Student: The target is a polysaccharide biosynthesis protein from Gammaproteobacteria, possibly just one domain of it.

Target sequence: MKKEKVVLAAFGEGGHESQMNRLICGLEEGLALPVISLTDSTREYHWSHKRILLPEVRDKHRRDIVGAVKRIAHLFIMFRKIASHYDIEAVISTGPGVAFFVALYFKCFASAKVIHIETWSRFYSRSLTGKLIYRIADKFYVQNEELLALYPNAEFSGRL

Starting minibinder: MRRGGFSSFSFFDFLLFLFARARRRSYTNKQLDEFFRRDGGKSPLARLARRIHQFMHYNYYYRQ

Co-folded model of the target and the binder:
């Protein structure tokens, strides 16, 4: 059985979401594959073939490592179900931290390529998510040229 | 004997293993450049990367 090829868009609500929306809308005619969004945002987008709502990994009111482990495990169970239905060509990420787990899972278990765009709000320091994804990404874009000093293998071509 | 219900150290070791595995599967910039050259830019990944580059470039330098 041949599974449908898709691209995953992994992003969090807010600025990460806005940057993803600008990107996908800009690629719309040239993007030949359906996009499945993995996000904690409740907004629906015309470009999203399917939206999969991700639970929050951190509970800001609890410093509970056991709970965080359980939430990551639940994410991986969800990701396994996605991988059983779709052939994942690539993961496109704009952050935040949940996007790292999407990238990690599908890179390891689904042979997906990882493309990350570091947020335009970072000029002189790296985000934790950026640091982690940089080590596993196949393409890593920065939106401020100054960040090339901290991410030497990244590419700067512009901004979203 | 391990502590805690979830064996936090074992889970952390598992994540580190996955991270190391993911790193080994990553193309270097050189390998990726060769991939794009050899393929002539026809693979889905090469097309996607080119479109992202072009859009960000256009958006930054030419958008009103």
């Amino acid at each position: 059985m041949k599974k449908e090829k898709v691209v995953l868009a992994a992003f969090g609500e807010g600025g990460h979401e806005s940057q993803m929306n600008r990107l996908i809308c800009g690629l719309e005619e040239g993007l030949a594959l359906p996009v499945i969004s993995l996000t904690d945002s409740t907004r629906e987008y015309h470009w999203s073939h399917k939206r999969i709502l991700l639970p929050e990994v951190r509970d800001k009111h609890r410093r509970d490592i056991v709970g965080a482990v359980k939430r990551i495990a639940h994410l991986f169970i969800m990701f396994r179900k996605i991988a059983s239905h779709y052939d994942i060509e690539a993961v496109i990420s704009t952050g935040p931290g949940v996007a790292f787990f999407v990238a990690l899972y599908f890179k390891c278990f689904a042979s997906a390529k990882v493309i990350h765009i570091e947020t335009w709000s970072r000029f002189y320091s790296r985000s934790l998510t950026g640091k982690l994804i940089y080590r596993i990404a196949d393409k890593f874009y920065v939106q401020n040229e100054e960040l090339l000093a901290l991410y030497p293998n990244a590419e700067f071509s512009g901004r979203l | 004997m391990r502590r805690g219900g979830f064996s936090s150290f074992s889970f952390f070791d598992f994540l580190l293993f996955l991270f190391a595995r993911a790193r080994r599967r990553s193309y270097t910039n050189k390998q990726l450049d060769e991939f794009f050259r050899r393929d002539g830019g026809k693979s889905p990944l090469a097309r996607l990367a080119r479109r992202i580059h072009q859009f960000m470039h256009y958006n930054y330098y030419y958008r009103q």

Tutor: Every structure and effect on binding here is a computer prediction, not a measurement.

Student: The first step makes two replacements in the binder, F19S and L32K. F19 rests against target F100, L132, R135 and I136, and L32 against target K139. In which direction do they push predicted binding?

Tutor: Downward, and the model finds no reliable placement for the binder. Serine probably leaves a greasy patch uncovered, while lysine puts a positive charge beside another. Either could be responsible.

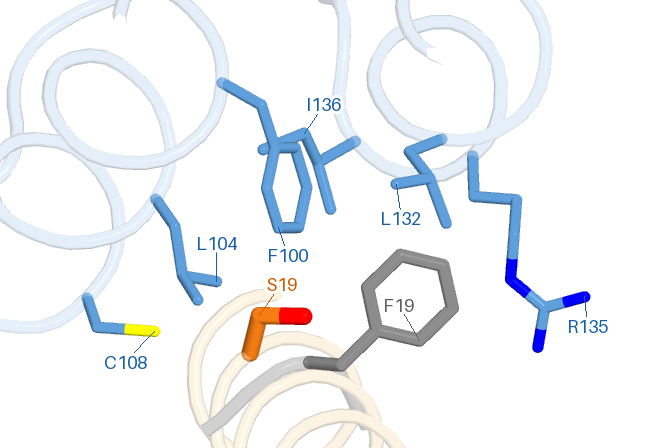
F19S near target F100, L132, R135 and I136, with the old side chain in gray, the new one in orange and target residues in blue. Only one of the repeated predictions is pictured each time, with dashes for its possible hydrogen bonds; the description keeps to bonds found in a majority of the models.

Student: Next come A22V and F55Y. A22 touches target K107 and I136; F55 touches target R22, L23, G26 and L160. How would you describe the impact?

Tutor: Negative, the prediction says, with no dependable structure to inspect. Both side chains grow, so crowding is plausible.

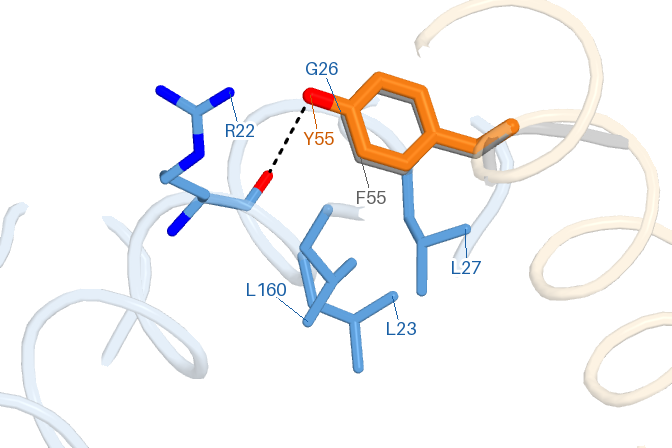
F55Y beside target R22, L23, G26 and L160.

Student: Take R23T, I52V and Y60F. On the target, R23 lies against the like-charged R135, I52 against L23, L27, I115 and Y141, and Y60 against F156, G158 and R159. Do these do anything to binding?

Tutor: Yes, they are predicted to weaken it, and the binding mode becomes uncertain. Removing a repulsion ought to help, but a smaller valine in a hydrophobic pocket, or the lost tyrosine hydroxyl, may cost more.

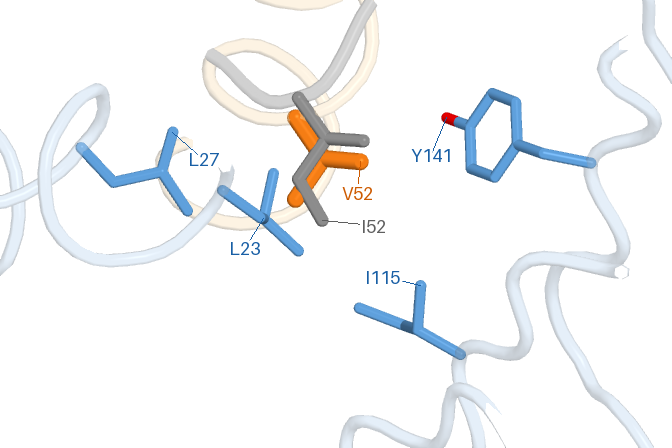
I52V among target L23, L27, I115 and Y141.

Student: Now L15E, F19L and R25M. L15 contacts target F76, F19 covers the target patch around F100, and R25 only grazes target K107, C108, S111 and D138. Is this a poorer binder than the parent sequence?

Tutor: Yes, poorer by prediction, with no trustworthy complex. Glutamate is an unlikely partner for a phenylalanine, and leucine may not cover what F19 does.

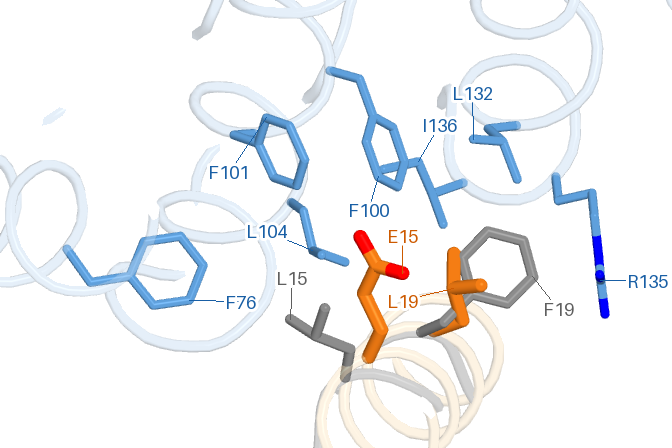
F19L and L15E near target F76, F100, L104 and I136.

Student: Say what L15H, R23Q and R25E do to the interaction. The old residues meet target F76, target R135 and, faintly, the target's K107 region, respectively.

Tutor: They loosen it in the model, which cannot settle on an arrangement. Both polar substitutes for L15 appear in weaker variants, hinting that F76 prefers a nonpolar neighbor, though R25 changes both times too.

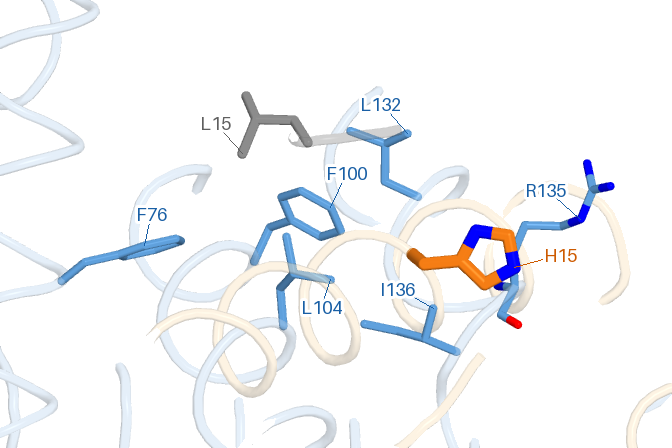
L15H, laid onto the earlier design's pose, near target F76, F100 and L104.

Student: What about F19A, L32Y and L48E? F19 sits on the target's F100 patch, L32 on target K139, and L48 on target I92 and I115. Which way does predicted binding move?

Tutor: Down, again without a credible fit. Alanine removes the ring, and glutamate brings charge to two isoleucines, so hydrophobic contact may suffer at both sites.

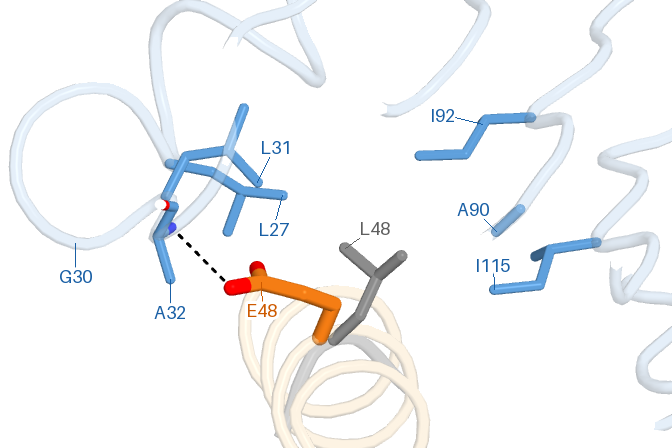
L48E near target L27, I92 and I115.

Student: The next step pairs S8F with S26T. S8 just brushes target I65, while S26 hydrogen-bonds to target K107 and the backbone of target I136. What is the impact?

Tutor: Positive, most likely, and this becomes the parent sequence. F8 lies against target I65 and V69, whereas T26 only skims its surroundings. The added hydrophobic contact is the likelier explanation, though neither replacement appears alone.

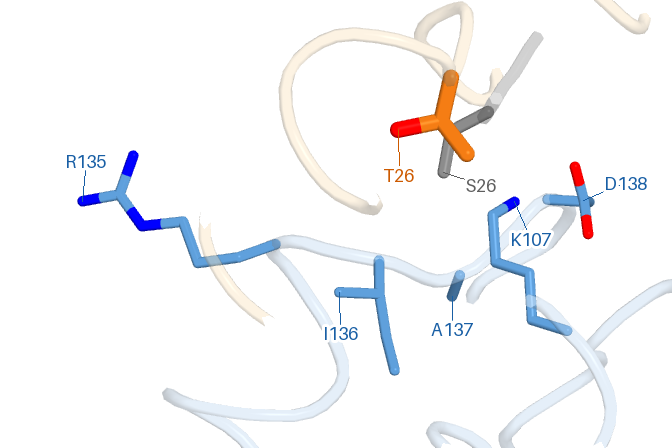
S26T beside target K107, R135, I136 and D138.

Student: Then K30S and L45D. K30 has no lasting contact with the target, and L45 leans on target K113, I115 and D138. Do they affect binding at all?

Tutor: Yes, they are expected to weaken it, leaving the binder's position unclear. I suspect the aspartate, which gives up nonpolar surface and sits near the target's acidic D138.

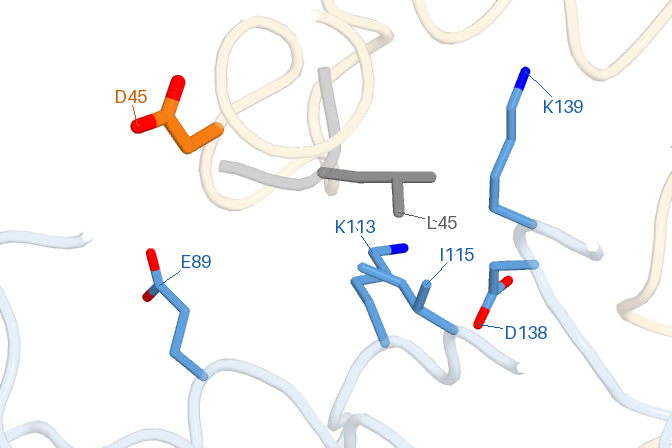
L45D, laid onto the earlier design's pose, near target K113, I115 and D138.

Student: Consider A49L and M56L. A49 touches target K139, and its backbone hydrogen-bonds to target Y141. M56 lies along target Y141, Q143 and S157 through L160. Is this variant a poorer binder?

Tutor: No, it is a better one by prediction, and both replacements carry forward. L49 reaches target I115, though the Y141 bond goes. L56 lets go of target Q143 but forms a backbone hydrogen bond with target R159. Fuller packing and that backbone pairing may each contribute.

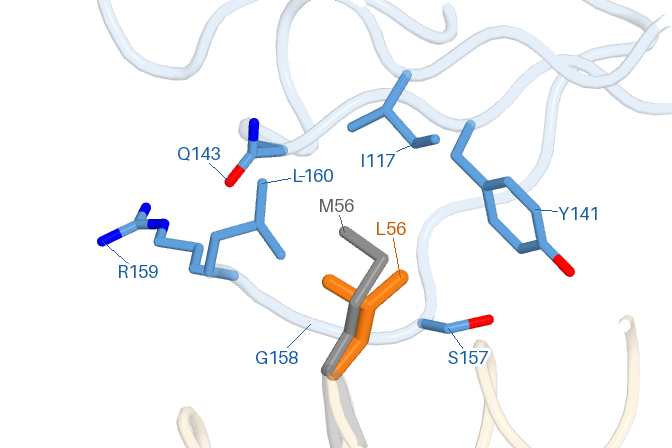
M56L beside target Y141, Q143 and S157 through L160.

Student: Say what T26A and F55Y do together. T26 now touches target K107 and I136 through D138, hydrogen-bonding to the I136 backbone. F55 still meets target R22, L23, G26 and L160.

Tutor: They loosen the predicted interaction greatly. A26 retains only contact with target I136 and has no hydroxyl to bond with. Y55 gains a hydrogen bond to the backbone of target R22, while binder R21 loses its bond to target C108. The grip around position 26 may be the main loss, but F55Y has now appeared in two weaker variants.

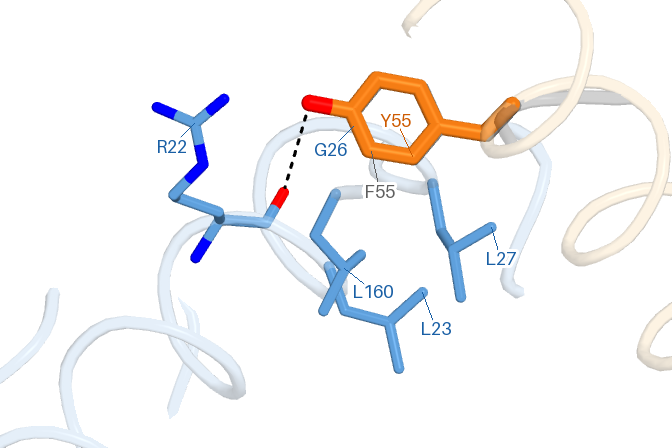
F55Y near target R22, L23, G26 and L160.

Student: Next are L49V and R51Y. L49 contacts target I115 and K139, and R51 contacts target G30. Where do they push predicted binding?

Tutor: Nowhere much, so the parent sequence stays. V49 gives up target I115 but regains the backbone bond to target Y141, perhaps an even trade. Y51 still touches G30.

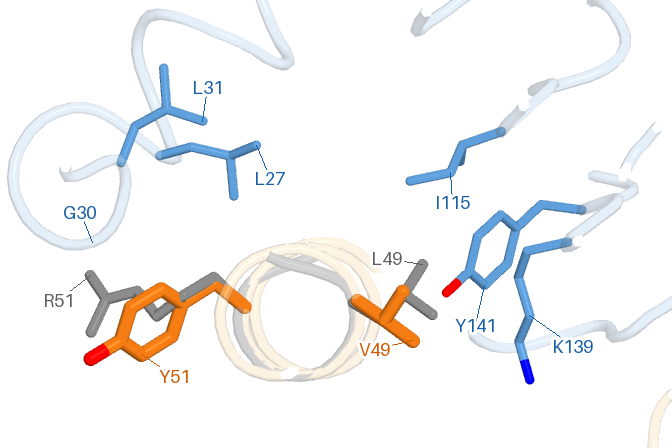
L49V and R51Y near target G30, I115, K139 and Y141.

Student: How would you describe the impact of R21M and N59I? R21 touches target C108 and hydrogen-bonds to its backbone; N59 bonds to the backbone of target R159.

Tutor: Strongly negative in the model. M21 still touches C108 and I59 hardly reaches the target, but neither side chain can hydrogen-bond. Binder L56 and Y60 also lose their packing against target R159, suggesting that the polar links help seat their neighbors.

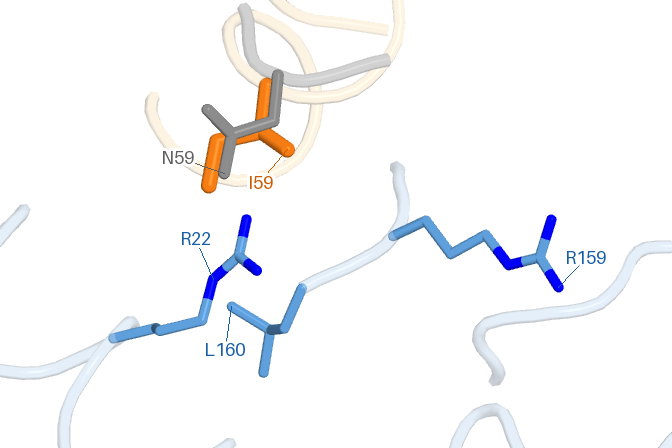
N59I near target R22, R159 and L160.

Student: Now F19Y, A22E and Y60F. On the target, F19 meets F100, R135 and I136, A22 meets K107 and I136, and Y60 meets F156, G158 and R159. Does binding change?

Tutor: Yes, it is predicted to weaken sharply, and no convincing complex emerges. Glutamate might pair with K107, but it may not fit where alanine does. A hydroxyl added to the hydrophobic patch, or removed at position 60, could also matter.

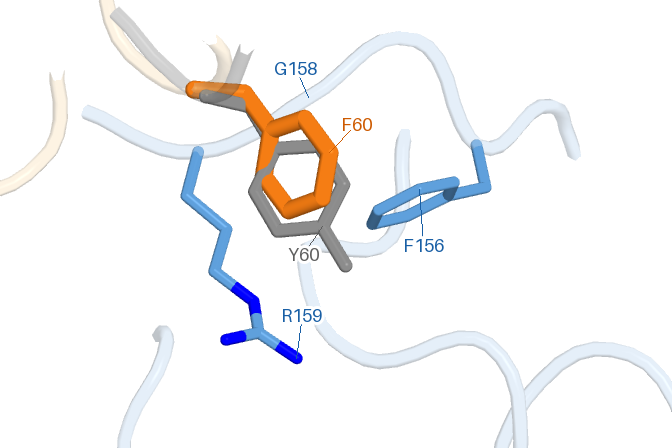
Y60F beside target F156, G158 and R159.

Student: This step combines L48I, F55Q and N59R. L48 touches target I92 and I115, F55 lies by target R22, L23, G26 and L160, and N59 bonds to the target R159 backbone. Is it a poorer binder than the parent sequence?

Tutor: No, it is predicted to be better, and it becomes the new parent sequence. I48 shifts to target V7 while binder I52 picks up target I92. Q55 hydrogen-bonds to the backbone of target R22 and touches target L23, G26 and L27. R59 rests on target R22 and L160, despite the like charge of R22. Tyrosine at 55 makes the same bond in a weaker variant, so that bond alone seems insufficient; better overall nesting may be the reason.

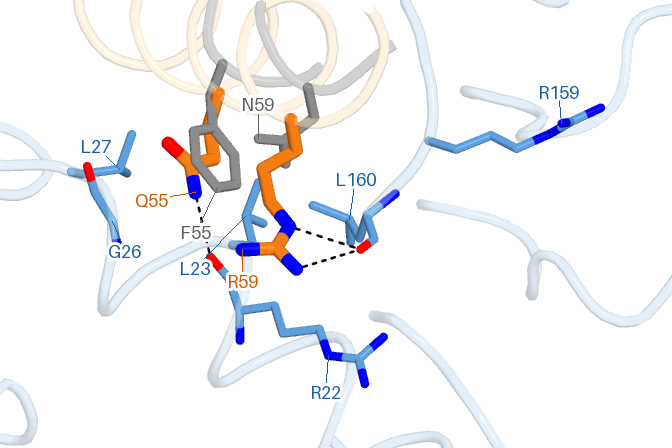
F55Q and N59R near target R22, L23, G26, L27 and L160.

Student: Say what A22T and L56F do. A22 sits against target K107 and I136. L56 runs along target Y141 and S157 through L160, with its backbone bond to R159.

Tutor: They loosen the computed interaction severely, leaving no reliable geometry. Both add bulk to sites that may be snug, and every larger residue at 22 so far belongs to a weaker variant.

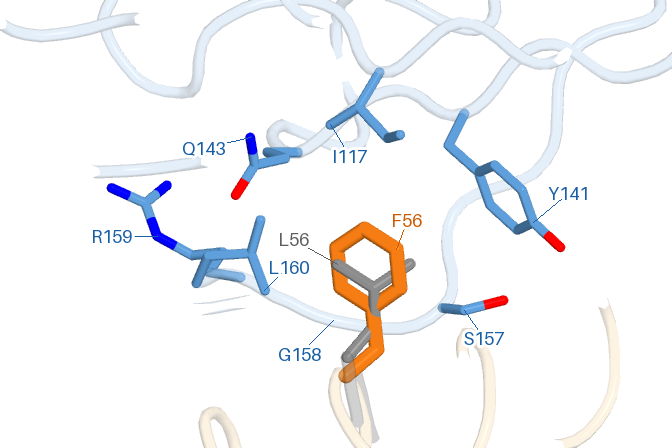
L56F near target Y141, Q143 and S157 through L160.

Student: And F19W with L56E? F19 contacts target F100, R135 and I136, and L56 occupies that site beside target Y141. In which direction does predicted binding go?

Tutor: Steeply downward, with the binder's placement in doubt. Tryptophan may be too large, and glutamate may be poorly accommodated where leucine and methionine both fit.

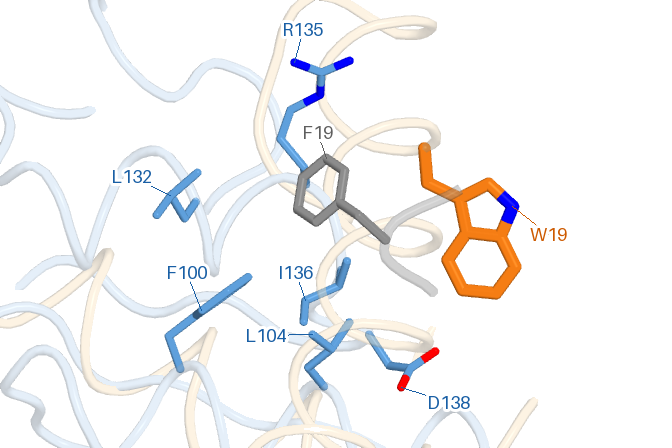
F19W, laid onto the earlier design's pose, near target F100, L132, R135 and I136.

Student: Take Y27L, F35L and R51Y. Y27 touches target K113, and its backbone bonds to target D138. F35 makes no steady contact. R51 now meets target L27, L31 and A32 and bonds to the backbones of target E29 and G30. What is the impact?

Tutor: Negligible, most likely, so the parent sequence stands. Binder L27 keeps the K113 contact and the backbone bond, which needs no particular side chain. L35 stays off the target. Y51 bonds instead to the backbones of target L23 and I24, apparently a fair exchange.

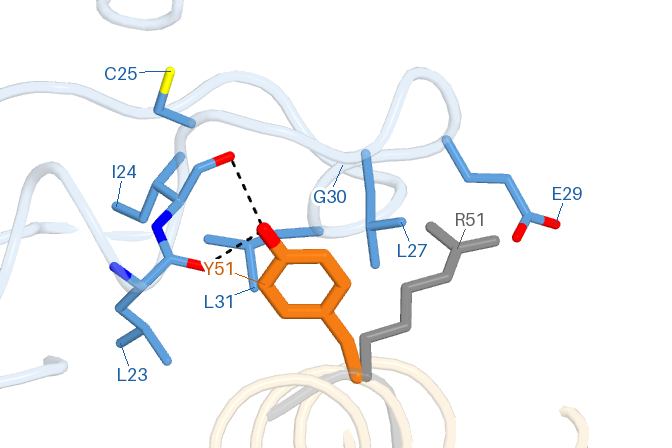
R51Y near target L23, I24, L27, G30 and L31.

Student: Which design comes out best overall?

Tutor: The one carrying S8F, S26T, L48I, A49L, F55Q, M56L and N59R. It is predicted to bind far better than the start, with a confidently modelled interface.

Final sequence: MRRGGFSFFSFFDFLLFLFARARRRTYTNKQLDEFFRRDGGKSPLARILRRIHQQLHYRYYYRQ

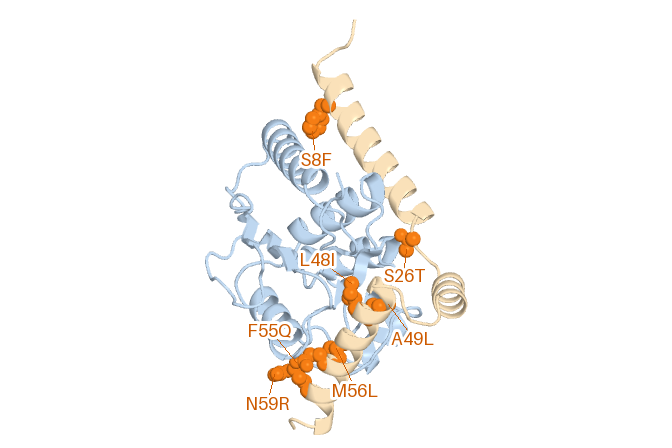
The final complex, with the target in pale blue, the binder in pale orange and side chains that differ from the start as orange spheres.

Student: So what does this target want from a binder?

Tutor: The predictions favor two largely hydrophobic contact surfaces, though replacements always come in groups, so single-position lessons are inferences. On the binder's first helix, F8, F11, L15, L18 and F19 cover the target from I65 and F76 across to F100 and I136. Keep phenylalanine at 19 and a small alanine at 22. Beside these, binder R21 and T26 supply hydrogen bonds to the target backbone.

On the third helix, the predictions favor aliphatic side chains at 45, 48, 49 and 52, facing target V7, I92, K113, I115 and Y141, and leucine at 56 along the target's C-terminal loop. Glutamine at 55, arginine at 59 and tyrosine at 60 complete that surface, while binder positions 27 and 51 seem tolerant.

Avoid acidic residues at binder positions 15, 45, 48 and 56, extra bulk at 22 and 56, tyrosine at 55, and nonpolar substitutes at 21, 26 and 59.